The target is RNA polymerase sigma-70 factor from Carboxylicivirga, possibly a single domain of it.

Target sequence: MKDNKEVLIVSQLIDGDEKAVAWIVSNYRLRLLNFIQQSLPKEEDVESLVQEVFLIIWNKRKTLKQDASLEAFIFTVARNLMIDHMRKLIRQRKYIEETIASSQDIDDSTVESIEYKEVEQQVFKCIDELPAKGREIFILNKIEGMSYRAIAQMLGISEHTVNAHMYNSTKFLKNNLKELICLLIVLLVAG

Starting binder sequence: DDDELEEIKKEIAKAIIEDLAKQIRKIAKANGIDDSKAEAKIAEIDEALDGGGATLDDFLEYIIILLVLLAEMRKKAAEKRRR

Predicted structure:
């Protein structure tokens, strides 16, 4: 249910009362910093994007309906700003890659690439949360390339049991790493 | 709007997959590590993506596999240097 204070803030925002933006800054700045910081690697970029969110909220105030969720409006603006920022960086990266490719990358060892170390740590943390047997079977199959039959023989279990562990482990990783997609997007774009 | 976001995520996910494959190959070549298993996995992922029906969940799975493989390659490279 909507907070009565938020209903007042929406009304004030629509009416062009700058006190509404001041209240939003006071109550949402830290949440927006945390949301965007999880998506961006540099803190100074986060501060600038948060400030831009508040400017966009003010500029888009006339699109807001009285019965709208203030929280949904604020985070929709933040998400769309991040998407637009990422599109710009993707275009810049594609231009650089095309320029390098056309110059025949004989010394490709000097080309900077994205460092995935922080993302790798999050993935391994999630893998470490798997039950030990499921984790072992996932690594043997997906990384070492062992068949279900070979794993079953090695571990003294049925192929059906190997399949069940793989299903559960893969499902767990997908469910717990969905939000990591947003982080990977930002890391690729910022790199 | 939701369709546009999903398309951007897929485009970025594909770029990440291609970059991870390049880094895995680079580490293997630079350190003389047998990359036949890694190339087989990369080829399997490329074939699955060429099928055209991959969902965002499929791209996520492929990125996870390649990140773990990249980390294992780095561990193998570090072990080989210490020998």
């Amino acid at each position: 249910m909507k907070d009565n204070k938020e209903v007042l803030i929406v009304s004030q925002l629509i009416d062009g009362d700058e006190k509404a933006v001041a209240w939003i800054v006071s109550n949402y700045r830290l949440r927006l910093l945390n949301f965007i910081q999880q998506s961006l690697p540099k803190e100074e970029d986060v501060e600038s994007l948060v400030q831009e969110v508040f400017l966009i909220i003010w500029n888009k105030r006339k699109t807001l309906k009285q019965d709208a969720s203030l929280e949904a409006f604020i985070f929709t603006v933040a998400r769309n700003l991040m998407i637009d920022h990422m599109r710009k960086l993707i275009r810049q990266r594609k231009y650089i890659e095309e320029t390098i490719a056309s110059s025949q990358d004989i010394d490709d060892s000097t080309v900077e690439s994205i460092e995935y170390k922080e993302v790798e740590q999050q993935v391994f943390k999630c893998i470490d949360e798997l039950p030990a047997k499921g984790r072992e079977i996932f690594i043997l199959n997906k990384i070492e390339g062992m068949s279900y039959r070979a794993i079953a023989q090695m571990l003294g279990i049925s192929e059906h049991t190997v399949n069940a562990h793989m299903y559960n482990s893969t499902k767990f990783l997908k469910n717990n790493l969905k939000e990591l997609i947003c982080l990977l997007i930002v890391l690729l774009v910022a790199g | 709007d939701d369709d546009e976001l999903e398309e951007i995520k897929k485009e970025i996910a594909k770029a990440i997959i291609e970059d991870l494959a390049k880094q895995i190959r680079k580490i293997a070549k630079a350190n003389g590590i047998d990359d036949s298993k890694a190339e087989a996995k990369i080829a399997e992922i490329d074939e699955a993506l060429d099928g055209g029906g991959a969902t965002l969940d499929d791209f996520l799975e492929y990125i996870i596999i390649l990140l773990v493989l990249l980390a294992e390659m780095r561990k193998k490279a570090a072990e080989k240097r210490r020998r």

All structures and outcomes here are computed by a structural model, so the effects are plausible but have not been measured.

## Trial 1

Could the binder substitutions D1→Y, I12→L and K26→Q strengthen predicted binding?

Result: No, predicted binding stays about level, and the starting design remains the parent. In helix 1, L12 rests against target I90 and I185 just as isoleucine does. Q26 gives up the lysine's hydrogen bond to the backbone of target D108 and its contact with S109, with no evident net cost. Either residue at position 1 only grazes the target.

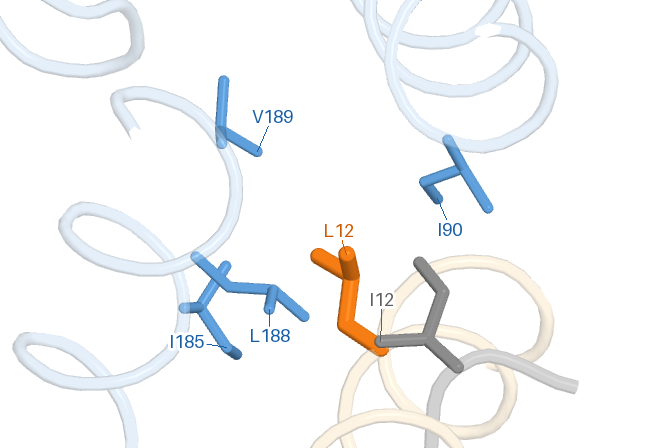
I12→L beside target I90, I185, L188 and V189, with the old side chain gray, the new one orange and target residues blue. The close-ups each come from a single predicted structure, whose polar contacts are dashed; the text counts only contacts that most of the models share.

## Trial 2

Is the variant with I64→V, E72→Y and R74→Y predicted to lose or gain affinity relative to the parent?

Result: It gains predicted affinity and becomes the parent. All three positions lie in helix 3. Where E72 only brushes target I143, Y72 lies against F124, I139 and I143, a greasy patch better suited to a ring than to a charge. Y74 trades a salt bridge with target E120 for packing along Y116, K117 and E120. The smaller V64 keeps target L173 and L177 and adds K174. Broader packing may explain the gain, though no substitution is tested alone.

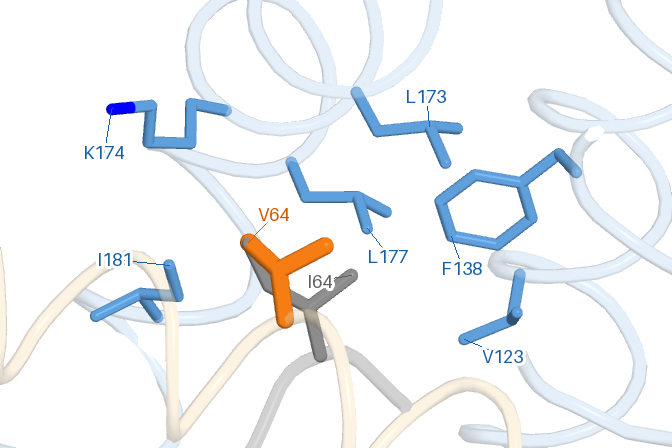
I64→V among target L173, K174, L177 and I181.

## Trial 3

How should the variant with I16→V and L70→F rank against the parent in predicted binding?

Result: Above the parent in the model, so both substitutions carry forward. In helix 3, F70 keeps the leucine's contact with target Y116 and extends to V119. In helix 1, V16 retains target I185 and exchanges L184 for L188. The ring may cover its patch more fully while valine fits a tight space, but their contributions cannot be separated.

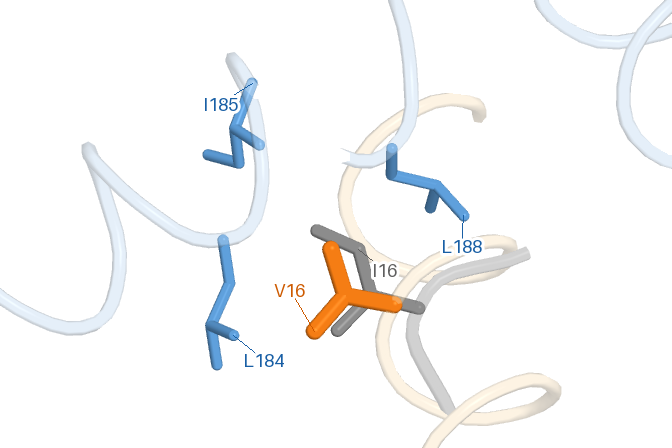
I16→V beside target L184, I185 and L188.

## Trial 4

Could E4→S with L67→K improve predicted binding?

Result: No, predicted binding falls sharply, and the parent stays. The model finds no reliable placement for this variant. In the parent, L67 nestles among target V123, L180 and L184, while E4, near the start of helix 1, touches target I83. Burying a lysine charge among hydrophobic side chains is costly, which makes L67→K the likelier cause.

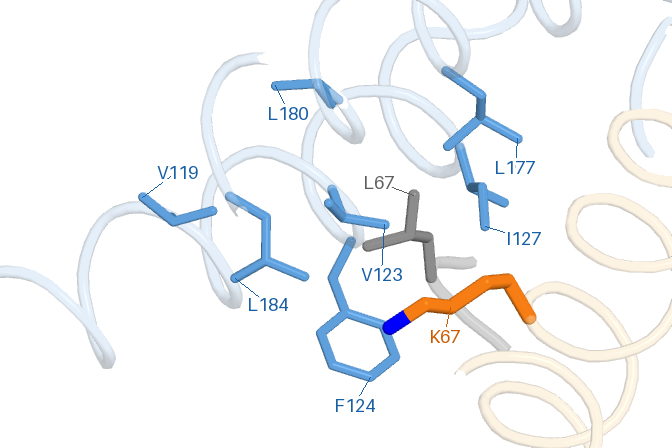
L67→K among target V119, V123, L180 and L184.

## Trial 5

Does the model expect D19→Y, Q23→H and A78→E to lower or raise affinity?

Result: Predicted affinity rises, and this variant becomes the parent. D19 hydrogen-bonds to target Y116 and touches L188, but sits near the like charge of E97. Y19 removes that charge and lies against target I114 and L188. H23 keeps the glutamine's packing on target Y116, hydrogen-bonds to it and also reaches I114. Position 78 has no lasting target contact either way, so the helix 1 pair more plausibly accounts for the gain.

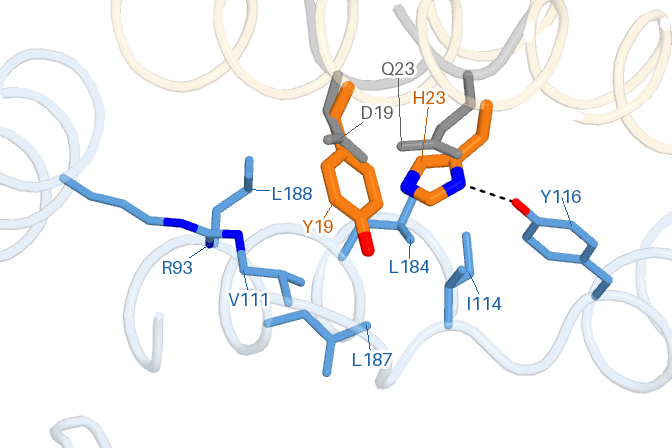
D19→Y and Q23→H near target I114, Y116 and L188.

## Trial 6

Where should the variant with I12→E and V68→N rank against the parent?

Result: Far below it in predicted binding, so the parent is kept. The model cannot settle on a bound arrangement. In the parent, I12 contacts target R87, I90 and I185, and V68 sits among target I127, F138 and I143. An amide in that hydrophobic pocket would probably shed water without finding hydrogen-bond partners. The new charge at position 12 may also contribute.

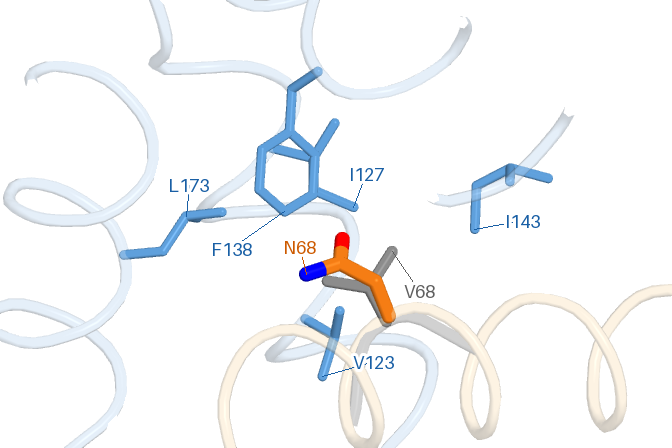
V68→N, with the variant laid onto the parent's pose, among target I127, F138 and I143.

## Trial 7

Could Y19→W, H23→Y and A71→V tighten predicted binding?

Result: No, predicted binding is much weaker, and the parent stands. W19 keeps target L188 but leaves I114 for Y116 and L184. Y23 still touches target Y116, yet loses the hydrogen bond and the I114 contact. In helix 3, V71 meets the same target residues as alanine, E120, V123 and F124, so its extra bulk may only crowd them. Binder E11 also loses its salt bridge to target R91.

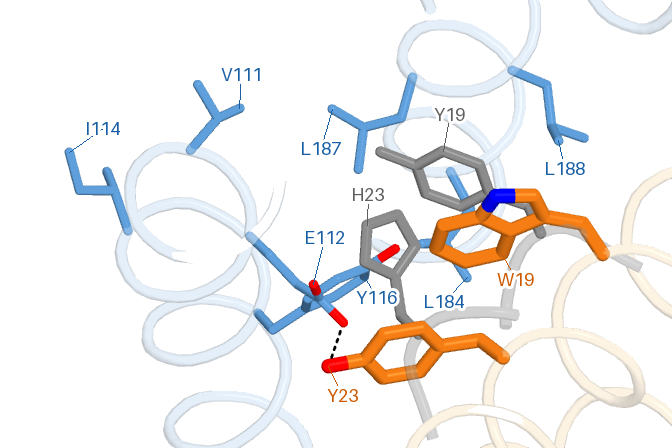
Y19→W and H23→Y near target I114, Y116, L184 and L188.

## Trial 8

Is affinity predicted to fall or rise with I8→Y, V16→M and E61→W?

Result: Predicted affinity falls steeply, and the parent is unchanged. In helix 1, Y8 keeps target R87 but loses I83 and D84, while M16 adds target I185 to L184 and L188. In helix 3, W61 retains target T170 and K174 and also reaches F138 and K142. Added contact does not guarantee a better fit: these larger side chains may disturb how the helices sit.

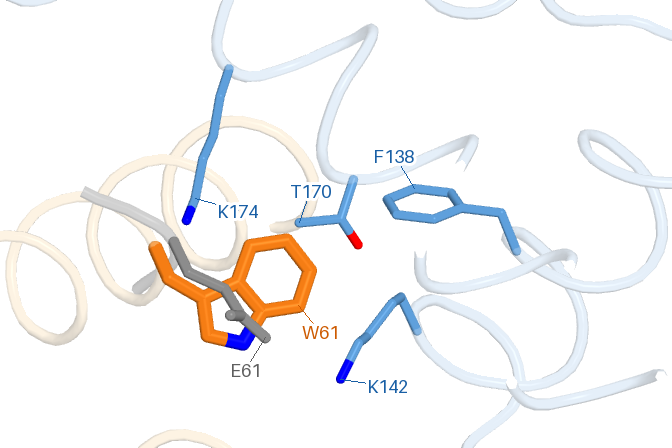
E61→W beside target F138, K142, T170 and K174.

## Trial 9

How should the variant with V16→L, L60→V and A71→I rank against the parent?

Result: Far below it in predicted binding, and nothing carries forward. L16 keeps target L184 but loses L188. In helix 3, V60 settles against target K174, which leucine only skims. I71 retains target E120 and V123 and swaps F124 for V119. Enlarging position 16 or 71 has now repeatedly accompanied a large loss, suggesting limited room, though other substitutions are always present.

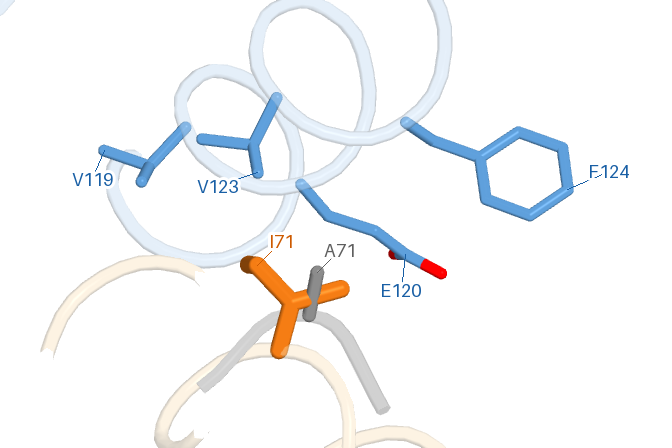
A71→I against target V119, E120, V123 and F124.

## Trial 10

Could K9→R, L69→Y and Y74→Q raise predicted affinity?

Result: No, predicted affinity drops, and the parent stays. R9 leaves target I83 and only grazes S39. Y69 exchanges packing on target I143 for a hydrogen bond to the backbone of K142. Q74 keeps target Y116 and E120 but no longer lies along K117. The lost nonpolar contact may outweigh the new hydrogen bond and a new salt bridge between binder E78 and target K117.

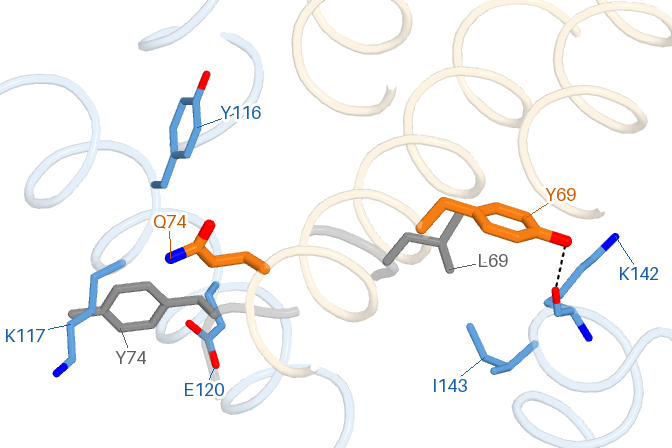
Y74→Q and L69→Y with target Y116, K117, E120, K142 and I143.

## Trial 11

Should the variant with Y19→F, H23→Q and V64→I be expected to lose or gain affinity?

Result: It loses a great deal of predicted affinity, so the parent remains. F19 keeps target I114 and L188. Q23 preserves the hydrogen bond and packing with target Y116, though not the I114 contact. I64 adds target L177 to L173 and K174. Further off, binder E11 loses target R87 and R91. The modest contact changes at the substituted positions do not explain so large a drop.

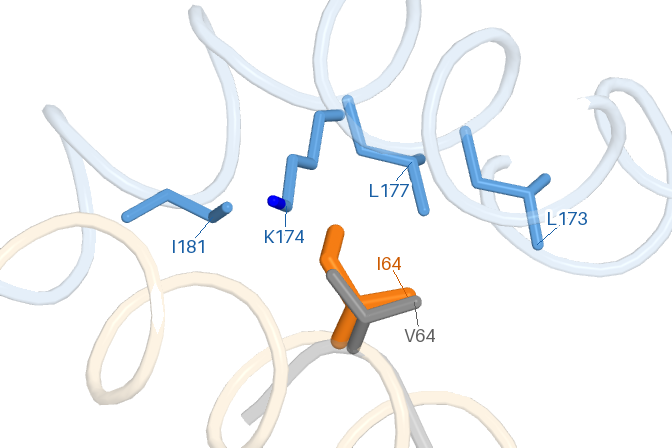
V64→I among target L173, K174, L177 and I181.

## Trial 12

Where does the model rank the variant with E11→H, L20→M and A71→I?

Result: Far below the parent in predicted binding, so it is set aside. No dependable bound structure emerges. In the parent, E11 touches target R87 and forms a salt bridge with R91, which histidine is unlikely to replace. L20 contacts target L184, and A71 fits against target E120, V123 and F124. Crowding at position 71 would agree with trials 7 and 9, but is not isolated here.

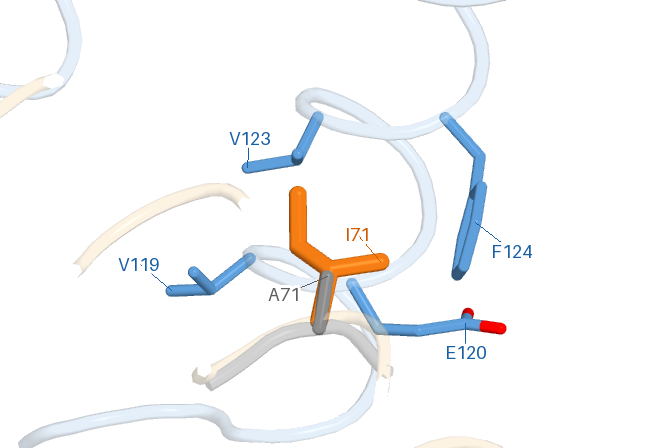
A71→I, with the variant laid onto the parent's pose, beside target V119, E120, V123 and F124.

## Trial 13

Could I12→N with I65→D strengthen predicted binding?

Result: Yes, predicted binding improves, and this variant becomes the parent. N12 leaves target R87 and I90, keeps I185, adds V189 and hydrogen-bonds to the backbone of Q38. Binder L5 and I8 also shift from target I83 to Q38. In helix 3, D65 keeps the contact with target K142 and adds a salt bridge that isoleucine cannot make. Each polar side chain finds a partner, which may explain the gain. Asparagine can donate a hydrogen bond, unlike the charged glutamate of trial 6.

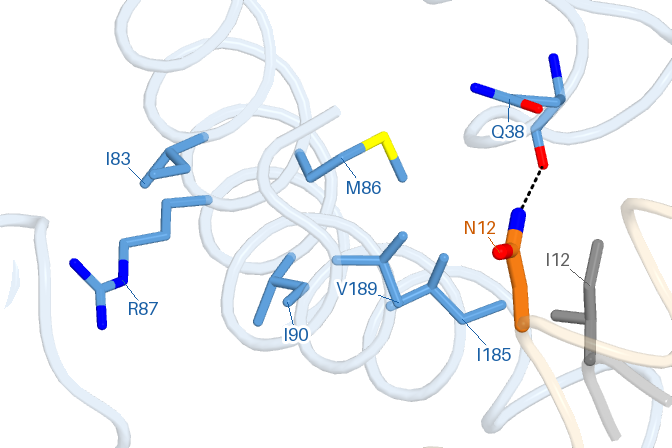
I12→N among target Q38, R87, I90, I185 and V189.

## Trial 14

Are K22→E and G53→K predicted to lose or gain affinity?

Result: Neither, as predicted affinity is about the same, and the parent is retained. Position 22 in helix 1 and position 53 in a loop make no sustained target contact before or after, which probably explains why changing their charges matters little.

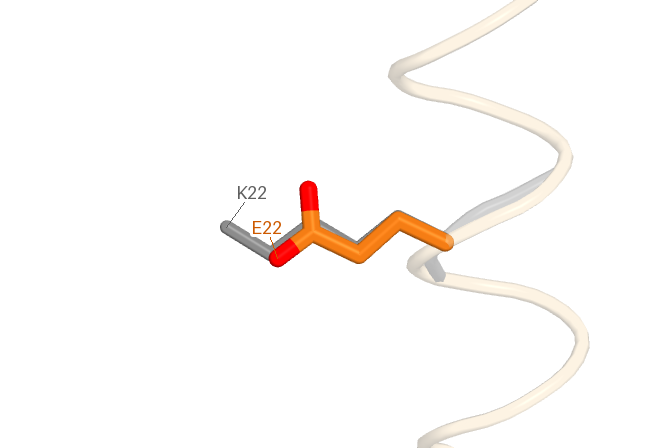
K22→E, with no target residue close enough to be drawn.

## Trial 15

How should the variant with Y19→F and H23→Q rank against the parent?

Result: About level in predicted binding, and the parent stays. F19 covers target I114 and L188 as tyrosine does, so the hydroxyl appears dispensable. Q23, like histidine, lies against target Y116 and hydrogen-bonds to it. This points to V64→I as the likely cause of the loss in trial 11, although that trial has a different parent.

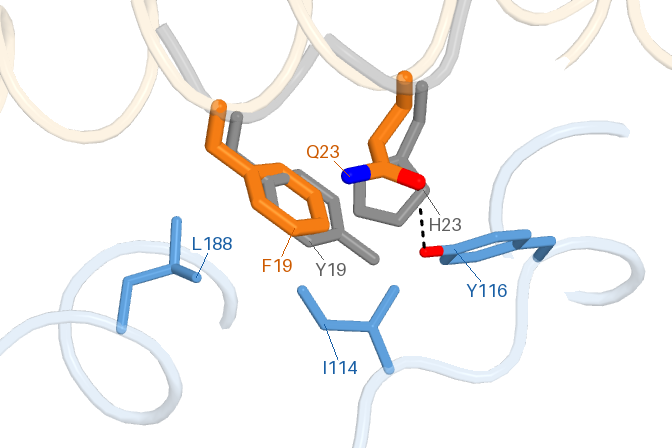
Y19→F and H23→Q beside target I114, Y116 and L188.

## Trial 16

Could E61→A with L67→F improve predicted binding?

Result: No, predicted binding weakens, and the parent is kept. E61 rests on target T170, whereas A61 only brushes T170 and K174. F67 keeps target V123 and L180 and spreads to V119, L177, I181 and L184, while binder K37 loses its packing on target E144. The ring may overfill the pocket, or the shortened side chain at 61 may be responsible.

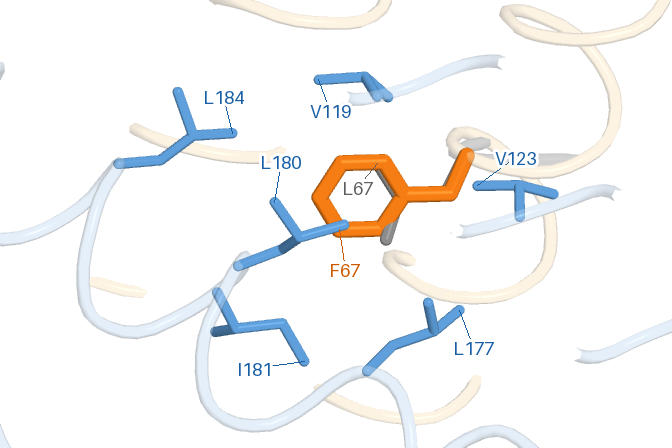
L67→F among target V119, V123, L177, L180, I181 and L184.

## What the predictions favor

The best design comes from trial 13 and is predicted to bind far better than the start, with a confidently modelled interface. It carries I12→N, I16→V, D19→Y, Q23→H, I64→V, I65→D, L70→F, E72→Y, R74→Y and A78→E.

Final binder sequence: DDDELEEIKKENAKAVIEYLAKHIRKIAKANGIDDSKAEAKIAEIDEALDGGGATLDDFLEYIVDLLVLFAYMYKKAEEKRRR

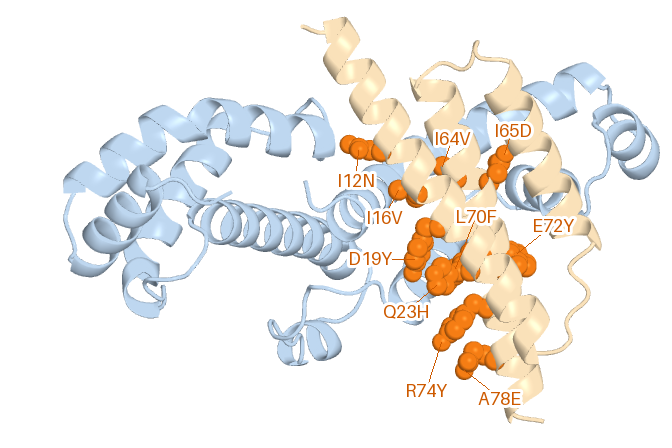
The whole final complex, with the target pale blue, the binder pale orange and the side chains that differ from the start as orange spheres.

Binder helix 3 carries most of the interface. The predictions favor compact nonpolar side chains at its center: V64 against target L173 and K174, L67 against V123 and L180, V68 against I127, F138 and I143, and A71 against E120, V123 and F124. Around these they favor aromatic rings, with F70 and Y74 at target Y116 and Y72 at target F124 and I143. At the edge, binder D65, D57 and K37 pair with the opposite charges of target K142, K174 and E144.

In helix 1, the model favors asparagine at 12 for the backbone of target Q38 and valine at 16 for target L184, I185 and L188. Tyrosine or phenylalanine at 19 covers target I114 and L188, and histidine or glutamine at 23 hydrogen-bonds to target Y116.

Because the substitutions come in groups, the warnings are inferences. The predictions argue against charged or polar side chains at 67 and 68, and against extra bulk at 16, 64 and 71, and possibly at 61 and 67.